# Nanobody variants against carbohydrate deacetylase

Target, carbohydrate deacetylase: MIKLIVNADDFGLTEGTNYGIIDGHINGLVNSTTMMMNMPGTEHAVHLAKEYKTLGVGVHLVLTAGKPLLGDVPSLVSSDGLFHKQSVVWEGKVNPEEVEREWTAQIEKFLSYGLKPTHLDSHHHVHGLPILHDVLERLAATYNVPIRRCEEERAVRPFSDLFYSDFYADGVTEDYFVKLKERVQGEQTVEIMVHPAYIDPELVKRSSYVMDRVKELRILTESELPEGIELVKF

Starting nanobody, numbered sequentially along the chain: QLQLVESGGGLVQAGGSMRLSCAASGFIFLLAMGWHRQAPGKQRELVAKIVDDLTYYDDSVKGRFTISRDNTKNTVYLQMNSLKVEDTAVYYCAAALSMEDEEPDYWGQGTQVTVSS

Structure prediction before any mutation:
């Protein structure tokens, strides 16, 4: 029996994204999500998380979109006060002490709403960078939560045995979940990263991945799991 | 080499119209294209964006400006009507190529638009 986690990333990005994630949960395969704490839809996502308690909710740690929560993290921002793009972060030019402070603030904001995180992950997988992985391991230990598995990481408490990020763009196919049986050996927990959404003007403003999110939502709500795969319950 | 080249700027009287063009060369596929502007002494700001034929407009230009794209020519246009002195700025074309990037990756050199009273 394969244990499946379908995690909708970007909870909180916009209200349209939030409603798409909830629809994917109610009518589809989404059983897990991770919340961004620095986005215009964050407060709306908090209210939805409290209403739909069967949805597992973790923290989607951000370093590459929007603004930091803290005002005194100069290595994390460009001259415009926004977080650096992915490429700058992957070059290792950020101060890991500032990352730890900022990510702590993000987790603490999540906790301040009275929510308990199921796990931690990061926007754009930046915790795959070894120095940031060490930061995330310390935070995971501090808050006693698992972290999203990266191929190169050695997590003490991983969220799943396997993690796939290829349900994205051209990889969003109608037979994706049927084919999972061919990829997974034995009894394992598998996390699939997904990005379902309804479209709103704020999403068009903030993202270059827009119409494919609607395709993801359609496939996630229309797919049925084959025998031998079950959703993890949270 | 990936390049964005703006054209169509210049001097126009208030109430007039102008069309900007931005040709993208060296690109195979564009996810998002848009126009930003920077007025003297101000920060660069998003004016209009097109993603998957969906459009976004800043409130200051909504109803007056129209963004459109010709995918066969890899060209984006900004039709600016009912121009105001406040629209005076350098206008930059911007594009995002990677599905993993949510912010513009490429910028043009800019074209000056001057609206006289």
């Amino acid at each position: 029996m394969i244990k499946l986690i379908v995690n909708a990333d970007d909870f909180g990005l916009t209200e349209g994204t939030n409603y798409g994630i909830i629809d994917g949960h109610i009518n589809g395969l989404v059983n897990s999500t991770t919340m961004m704490m620095n986005m215009p839809g964050t407060e709306h996502a908090v209210h939805l998380a409290k209403e739909y308690k069967t949805l597992g909710v973790g923290v989607h740690l951000v370093l590459t979109a929007g603004k930091p929560l803290l005002g005194d993290v100069p290595s994390l921002v460009s001259s415009d006060g926004l977080f650096h793009k992915q490429s700058v972060v992957w070059e290792g030019k950020v101060n890991p002490e500032e990352v730890e402070r900022e990510w702590t603030a993000q987790i603490e904001k999540f906790l301040s709403y009275g929510l308990k995180p199921t796990h931690l992950d990061s926007h754009h997988h930046v915790h795959g960078l070894p120095i940031l992985h060490d930061v995330l391991e310390r935070l995971a230990a501090t808050y006693n939560v698992p972290i999203r598995r990266c191929e190169e990481e050695r997590a003490v408490r991983p969220f799943s045995d396997l993690f796939y990020s290829d349900f994205y763009a051209d990889g969003v196919t109608e037979d994706y979940f049927v084919k999972l049986k061919e990829r997974v050996q034995g009894e394992q927990t598998v996390e699939i990263m997904v990005h379902p959404a309804y479209i709103d003007p704020e999403l068009v403003k903030r993202s270059s991945y827009v119409m494919d999110r609607v395709k993801e939502l359609r496939i996630l709500t229309e797919s049925e799991l084959p025998e031998g795969i079950e959703l993890v319950k949270f | 080499q990936l390049q964005l080249v703006e054209s169509g700027g210049g001097l126009v009287q208030a109430g007039g119209s102008m069309r900007l063009s931005c040709a993208a060369s060296g690109f195979i596929f564009l996810l998002a294209m848009g126009w930003h502007r920077q007025a003297p002494g101000k920060q660069r700001e998003l004016v209009a964006k097109i993603v998957d034929d969906l459009t976004y407009y800043d409130d200051s230009v909504k109803g007056r400006f129209t963004i459109s794209r010709d995918n066969t020519k890899n060209t984006v246009y900004l039709q600016m009507n009912s121009l105001k002195v406040e629209d005076t700025a350098v206008y930059y074309c911007a594009a995002a190529l990677s599905m993993e990037d949510e912010e513009p990756d490429y910028w043009g050199q800019g074209t000056q638009v001057t609206v006289s009273s």

All structures and changes in binding described here are computed predictions, not laboratory measurements.

## Y56N

What happens when asparagine replaces Tyr56 in the binder's CDR2? The substitution is expected to reduce affinity. Tyr56 rests against target helix residues Val204 and Lys205, and a small polar amide probably cannot cover that surface as the ring does. The variant has no reliable placement, and the starting design remains the baseline.

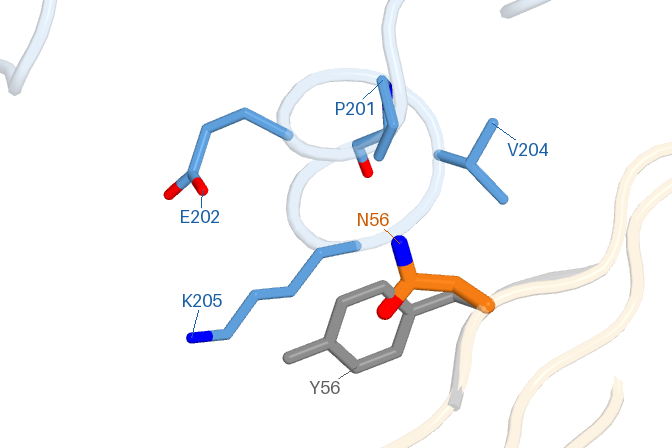
Y56N is overlaid on the baseline pose near target Val204 and Lys205, with the old side chain gray, the new one orange and target residues blue. Each close-up shows one of several predicted models, with close polar atoms joined by dashes; some don't hold up in repeat predictions, and the text doesn't count them.

## M99K

How does lysine fare in place of Met99 in CDR3? It is expected to enhance affinity. Methionine lies against target Tyr168 and Ala169. Lysine keeps the Tyr168 packing, bonds to that residue through its own backbone, touches target Tyr209 and forms a salt bridge with target Asp212. A long chain with a positive tip seems to suit this aromatic patch beside an acid. M99K joins the baseline.

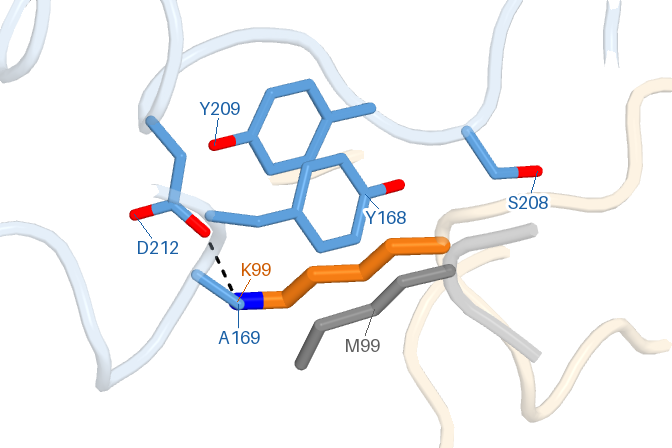
M99K is shown with target Tyr168, Ala169, Tyr209 and Asp212.

## Y56R

What does arginine do at binder position 56? A large reduction in affinity is expected. The tyrosine it replaces covers target Val204 and Lys205, whereas arginine offers no ring and may bring positive charge close to that lysine. This is only an inference, since the variant's pose is uncertain.

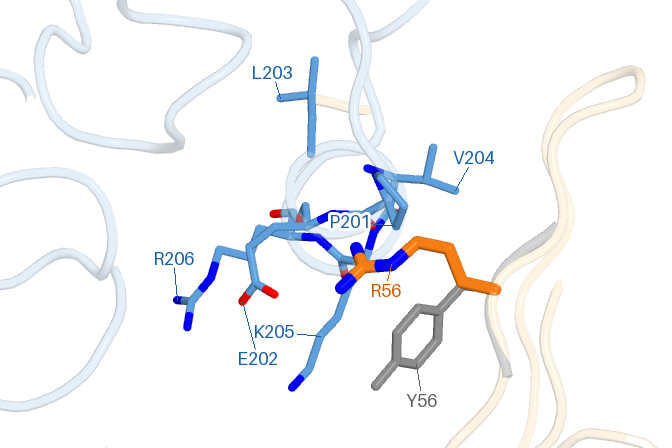
Y56R is laid onto the baseline pose beside target residues Pro201 through Arg206.

## L31Y

What follows from exchanging Leu31 in CDR1 for tyrosine? This variant is expected to reduce affinity sharply. Leucine sits against target loop residue Ser208, but tyrosine finds no consistent contact and the binder shifts. The ring may be too bulky for the original arrangement.

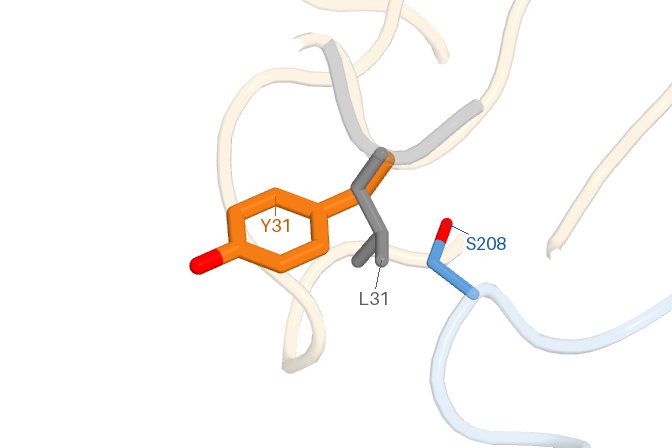
L31Y appears with target Ser208.

## I28T

How does threonine compare with Ile28 in CDR1? Affinity is expected to be enhanced, and I28T is carried forward. Neither residue makes lasting contact with the target, so the interface contacts do not explain the gain.

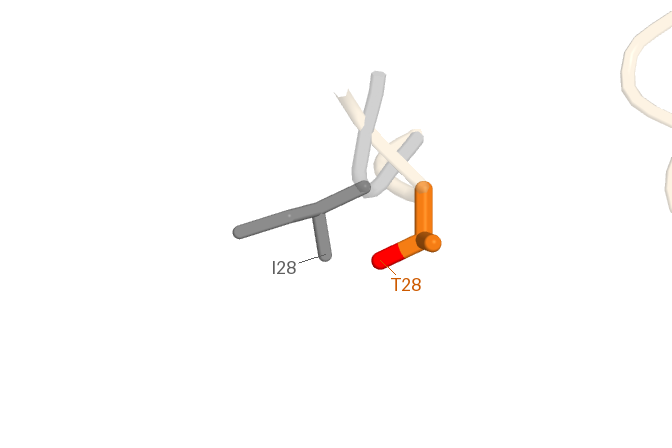
I28T is shown with no target residue close enough to draw.

## D52Y

What if Asp52 in CDR2 becomes tyrosine? The change is expected to reduce affinity greatly. Aspartate lies against target Met211 and hydrogen-bonds to its backbone, while the variant cannot be placed with confidence. A large ring probably cannot reproduce the close approach of a short carboxylate.

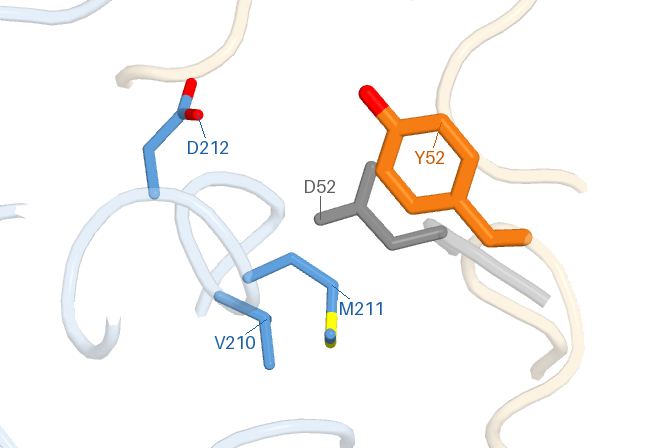
D52Y is shown beside target Val210, Met211 and Asp212.

## Y56E/E100N

How does the binder respond to glutamate at 56 and asparagine at CDR3 position 100? Together they are expected to reduce affinity severely. In the baseline, Glu100 touches target Tyr168, hydrogen-bonds to target His195 and uses its backbone to bond with target His124, though it also sits near the like charge of target Asp10.

Asparagine would remove that repulsion, but the variant also gives up the Tyr56 ring on target Val204 and Lys205, and no dependable pose emerges. The earlier results at 56 make Y56E a suspect, although the two effects cannot be separated.

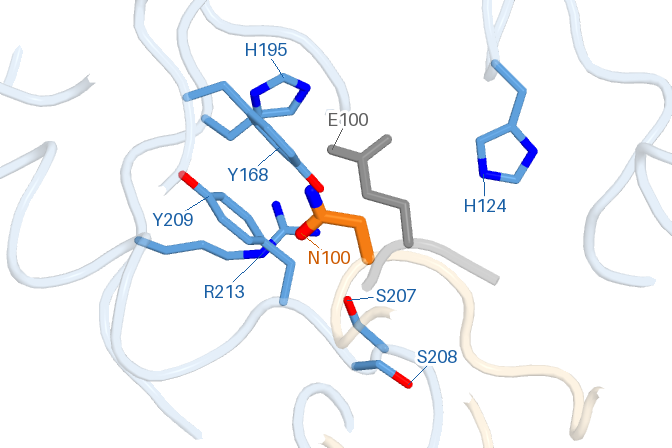
E100N is overlaid on the baseline pose near target His124, Tyr168 and His195.

## D52W

What is the effect of tryptophan at binder position 52? Affinity is expected to be much reduced. As with tyrosine, the binding geometry becomes uncertain once the aspartate that bonds to the backbone of target Met211 is gone. Both results suggest a need for a compact hydrogen-bond acceptor.

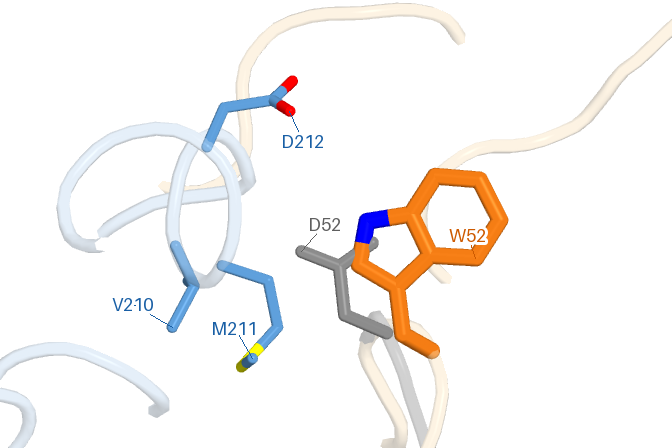
D52W is laid onto the baseline pose beside target Val210, Met211 and Asp212.

## L31A

Where does replacing the binder's Leu31 with alanine lead? This substitution is expected to enhance affinity and enters the baseline. In the design carrying I28T, leucine has no persistent target contact, and alanine only grazes target Ser208. So light a touch explains little, but the contrast with tyrosine suggests that a small residue lets CDR1 fit more easily.

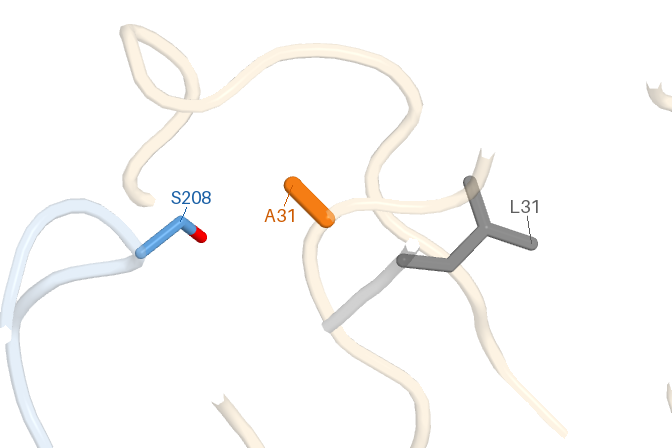
L31A appears next to target Ser208.

## Y56V/E103D

What comes of pairing valine at binder position 56 with aspartate at 103 in CDR3? The pair is expected to reduce affinity substantially. Valine still meets target Val204 and Lys205, and Asp103 brushes target Lys85, whereas Glu103 has no stable partner. Binder Leu46 and Val51 even gain packing on target Lys205 and Val204, respectively.

These contacts do not account for the loss. Valine may be a poor substitute for the broad tyrosine ring, but neither substitution is tested alone.

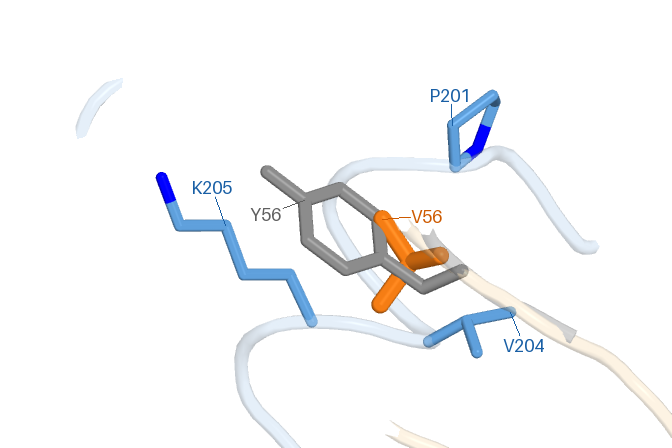
Y56V is shown with target Pro201, Val204 and Lys205.

## K99N/D101H

How do asparagine at 99 and histidine at 101 work in CDR3? A steep reduction in affinity is expected. Asn99 contacts target Tyr168 and Tyr209 and hydrogen-bonds to the former, but lacks lysine's salt bridge to target Asp212. His101 holds no regular contact, whereas Asp101 bonds through its backbone to target Ser208.

Between them, binder Glu100 loses its links to target His124 and Tyr168. The pair seems to disturb this whole stretch of the loop, with each substitution's share unknown.

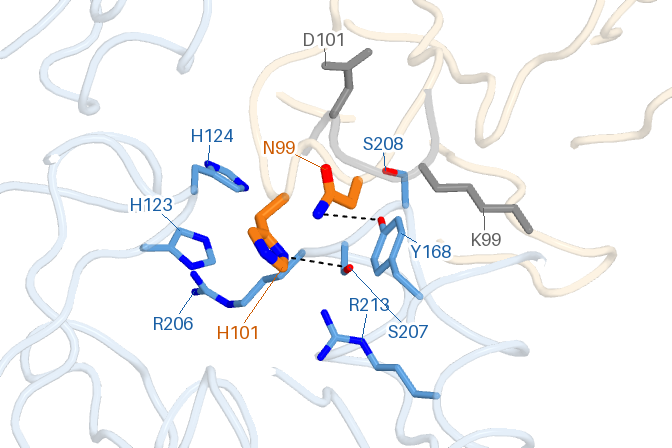
K99N/D101H is shown among target residues including His124, Tyr168 and Ser208.

## K49I/D52W

What results from combining isoleucine at 49 with tryptophan at 52 in CDR2? The variant is expected to reduce affinity greatly. The binder's Lys49 hydrogen-bonds to the backbones of target Val204, Lys205 and Ser207, which an isoleucine side chain cannot do. Asp52's link to target Met211 is also given up, and the pose is unresolved. Since D52W alone already brings a large predicted loss, the cost of K49I remains unknown.

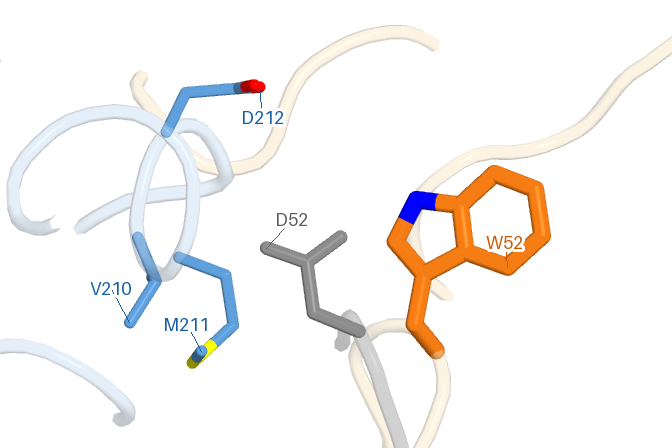
D52W from this pair is overlaid on the baseline pose beside target Val210, Met211 and Asp212.

## E102H

How does histidine perform in place of Glu102 in CDR3? It is expected to leave affinity about the same. Both residues hydrogen-bond to target His123. Histidine trades packing on target His124 for packing on target Ala65 and bonds to the backbone of target Arg206.

Elsewhere, binder Lys49 and Val51 gain packing on the target helix, while binder Glu100 gains a hydrogen bond to target Gln86 and leaves target Tyr168. These changes appear to balance, and the baseline keeps Glu102.

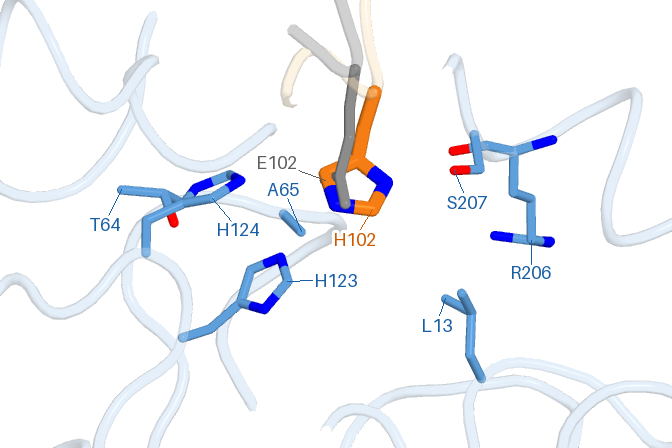
E102H appears with target Ala65, His123, His124 and Arg206.

## E100Y

What does tyrosine bring to binder position 100? It is expected to reduce affinity. Glu100 leans on target Tyr168 while its backbone bonds to target Gln86 and His124. Tyrosine lies against target His124 and Tyr168, but its backbone bonds to Tyr168 instead. The added packing apparently fails to make up for the original backbone links.

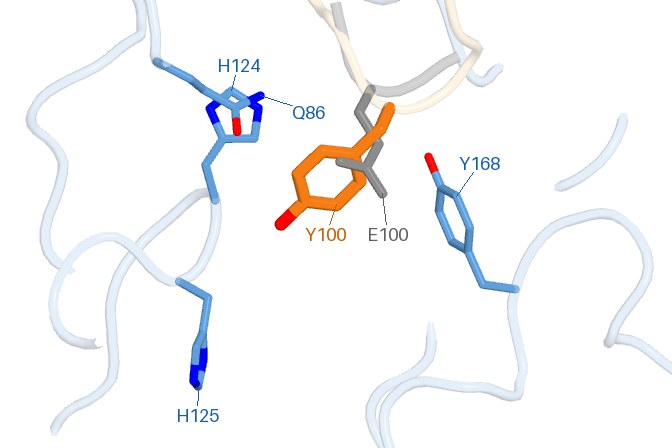
E100Y is shown with target Gln86, His124, His125 and Tyr168.

## A96I/E100A

What happens with isoleucine at 96 and alanine at 100 in CDR3? The pair is expected to enhance affinity, and both join the baseline. Ile96 only skims target Ser208, as alanine does. Ala100 gives up the packing on target Tyr168 but retains the backbone bonds to target Gln86 and His124, and binder Val51 gains contact with target Val204.

The backbone at 100 may matter more than the side chain, and removing an acid seen earlier near target Asp10 could help. Neither substitution can be credited alone.

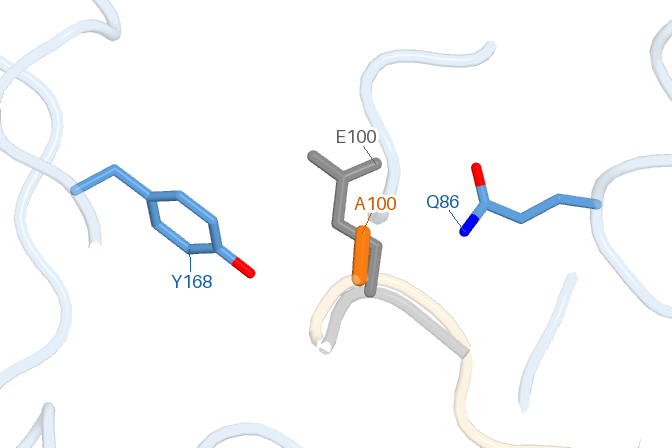
E100A appears with target Gln86 and Tyr168.

## A31T/K99V

How does the binder fare with threonine at 31 and valine at 99? Affinity is expected to be sharply reduced. Thr31 presses more fully on target Ser208 than alanine does. Val99 rests on target Tyr168 and Tyr209 but cannot form the salt bridge to target Asp212. In CDR2, Val51 leaves target Val204, and Asp52 loses both its bond and its packing with target Met211. The missing charge, the added bulk at 31 or both may unsettle the interface.

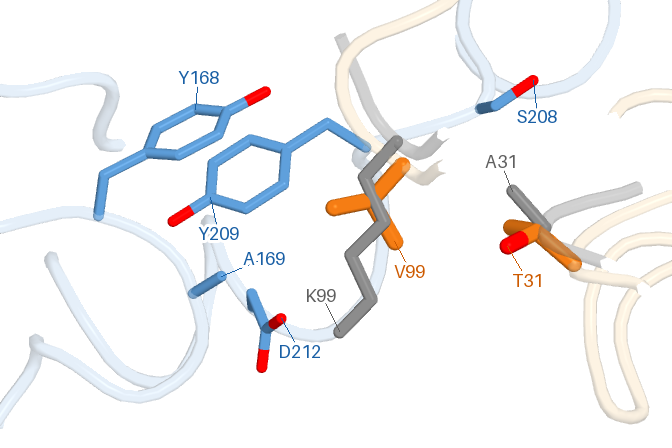
A31T/K99V is shown with target Tyr168, Ser208, Tyr209 and Asp212.

## I28T/L31A/A96I/M99K/E100A

The best design overall carries these five substitutions. It has a confidently modelled interface, and its affinity is expected to be greatly enhanced over the start.

Final nanobody: QLQLVESGGGLVQAGGSMRLSCAASGFTFLAAMGWHRQAPGKQRELVAKIVDDLTYYDDSVKGRFTISRDNTKNTVYLQMNSLKVEDTAVYYCAAILSKADEEPDYWGQGTQVTVSS

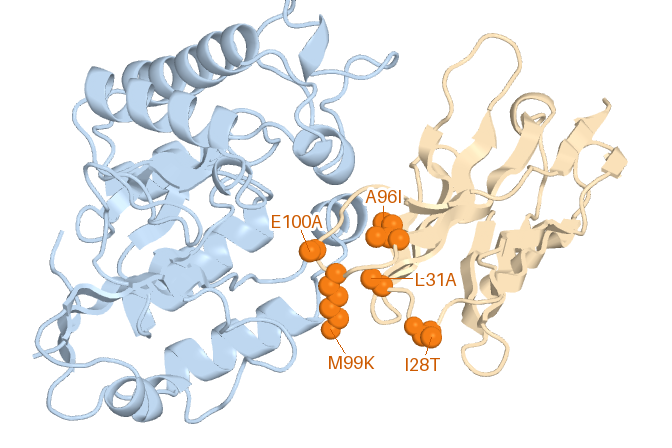
The final complex shows the target in pale blue and the binder in pale orange, with side chains that differ from the start as orange spheres.

The predictions favor a binder that holds this target through CDR2 and CDR3. In CDR2, Lys49 donates hydrogen bonds to the target backbone and the compact Asp52 accepts one. Val51, Leu54 and the ring of Tyr56 cover a largely nonpolar surface that includes target Ile199, Val204, Val210 and Met211.

In CDR3, the favored features are a long, positive side chain at 99 to reach target Asp212 and a backbone at 100 and 101 that bonds to target Gln86, His124 and Ser208. Alanine at 100 serves in combination with Ile96. Position 102 accepts glutamate or histidine as a partner for target His123, and binder Glu103 and Pro104 meet target Lys85. CDR1 does best with a small residue at 31 and threonine at 28.

The predictions argue against large rings at 31, 52 or 100 and against trading Tyr56 for a small or charged residue. Removing the charge at 99 also looks unfavorable, and extra packing is no sure gain when it displaces backbone hydrogen bonds.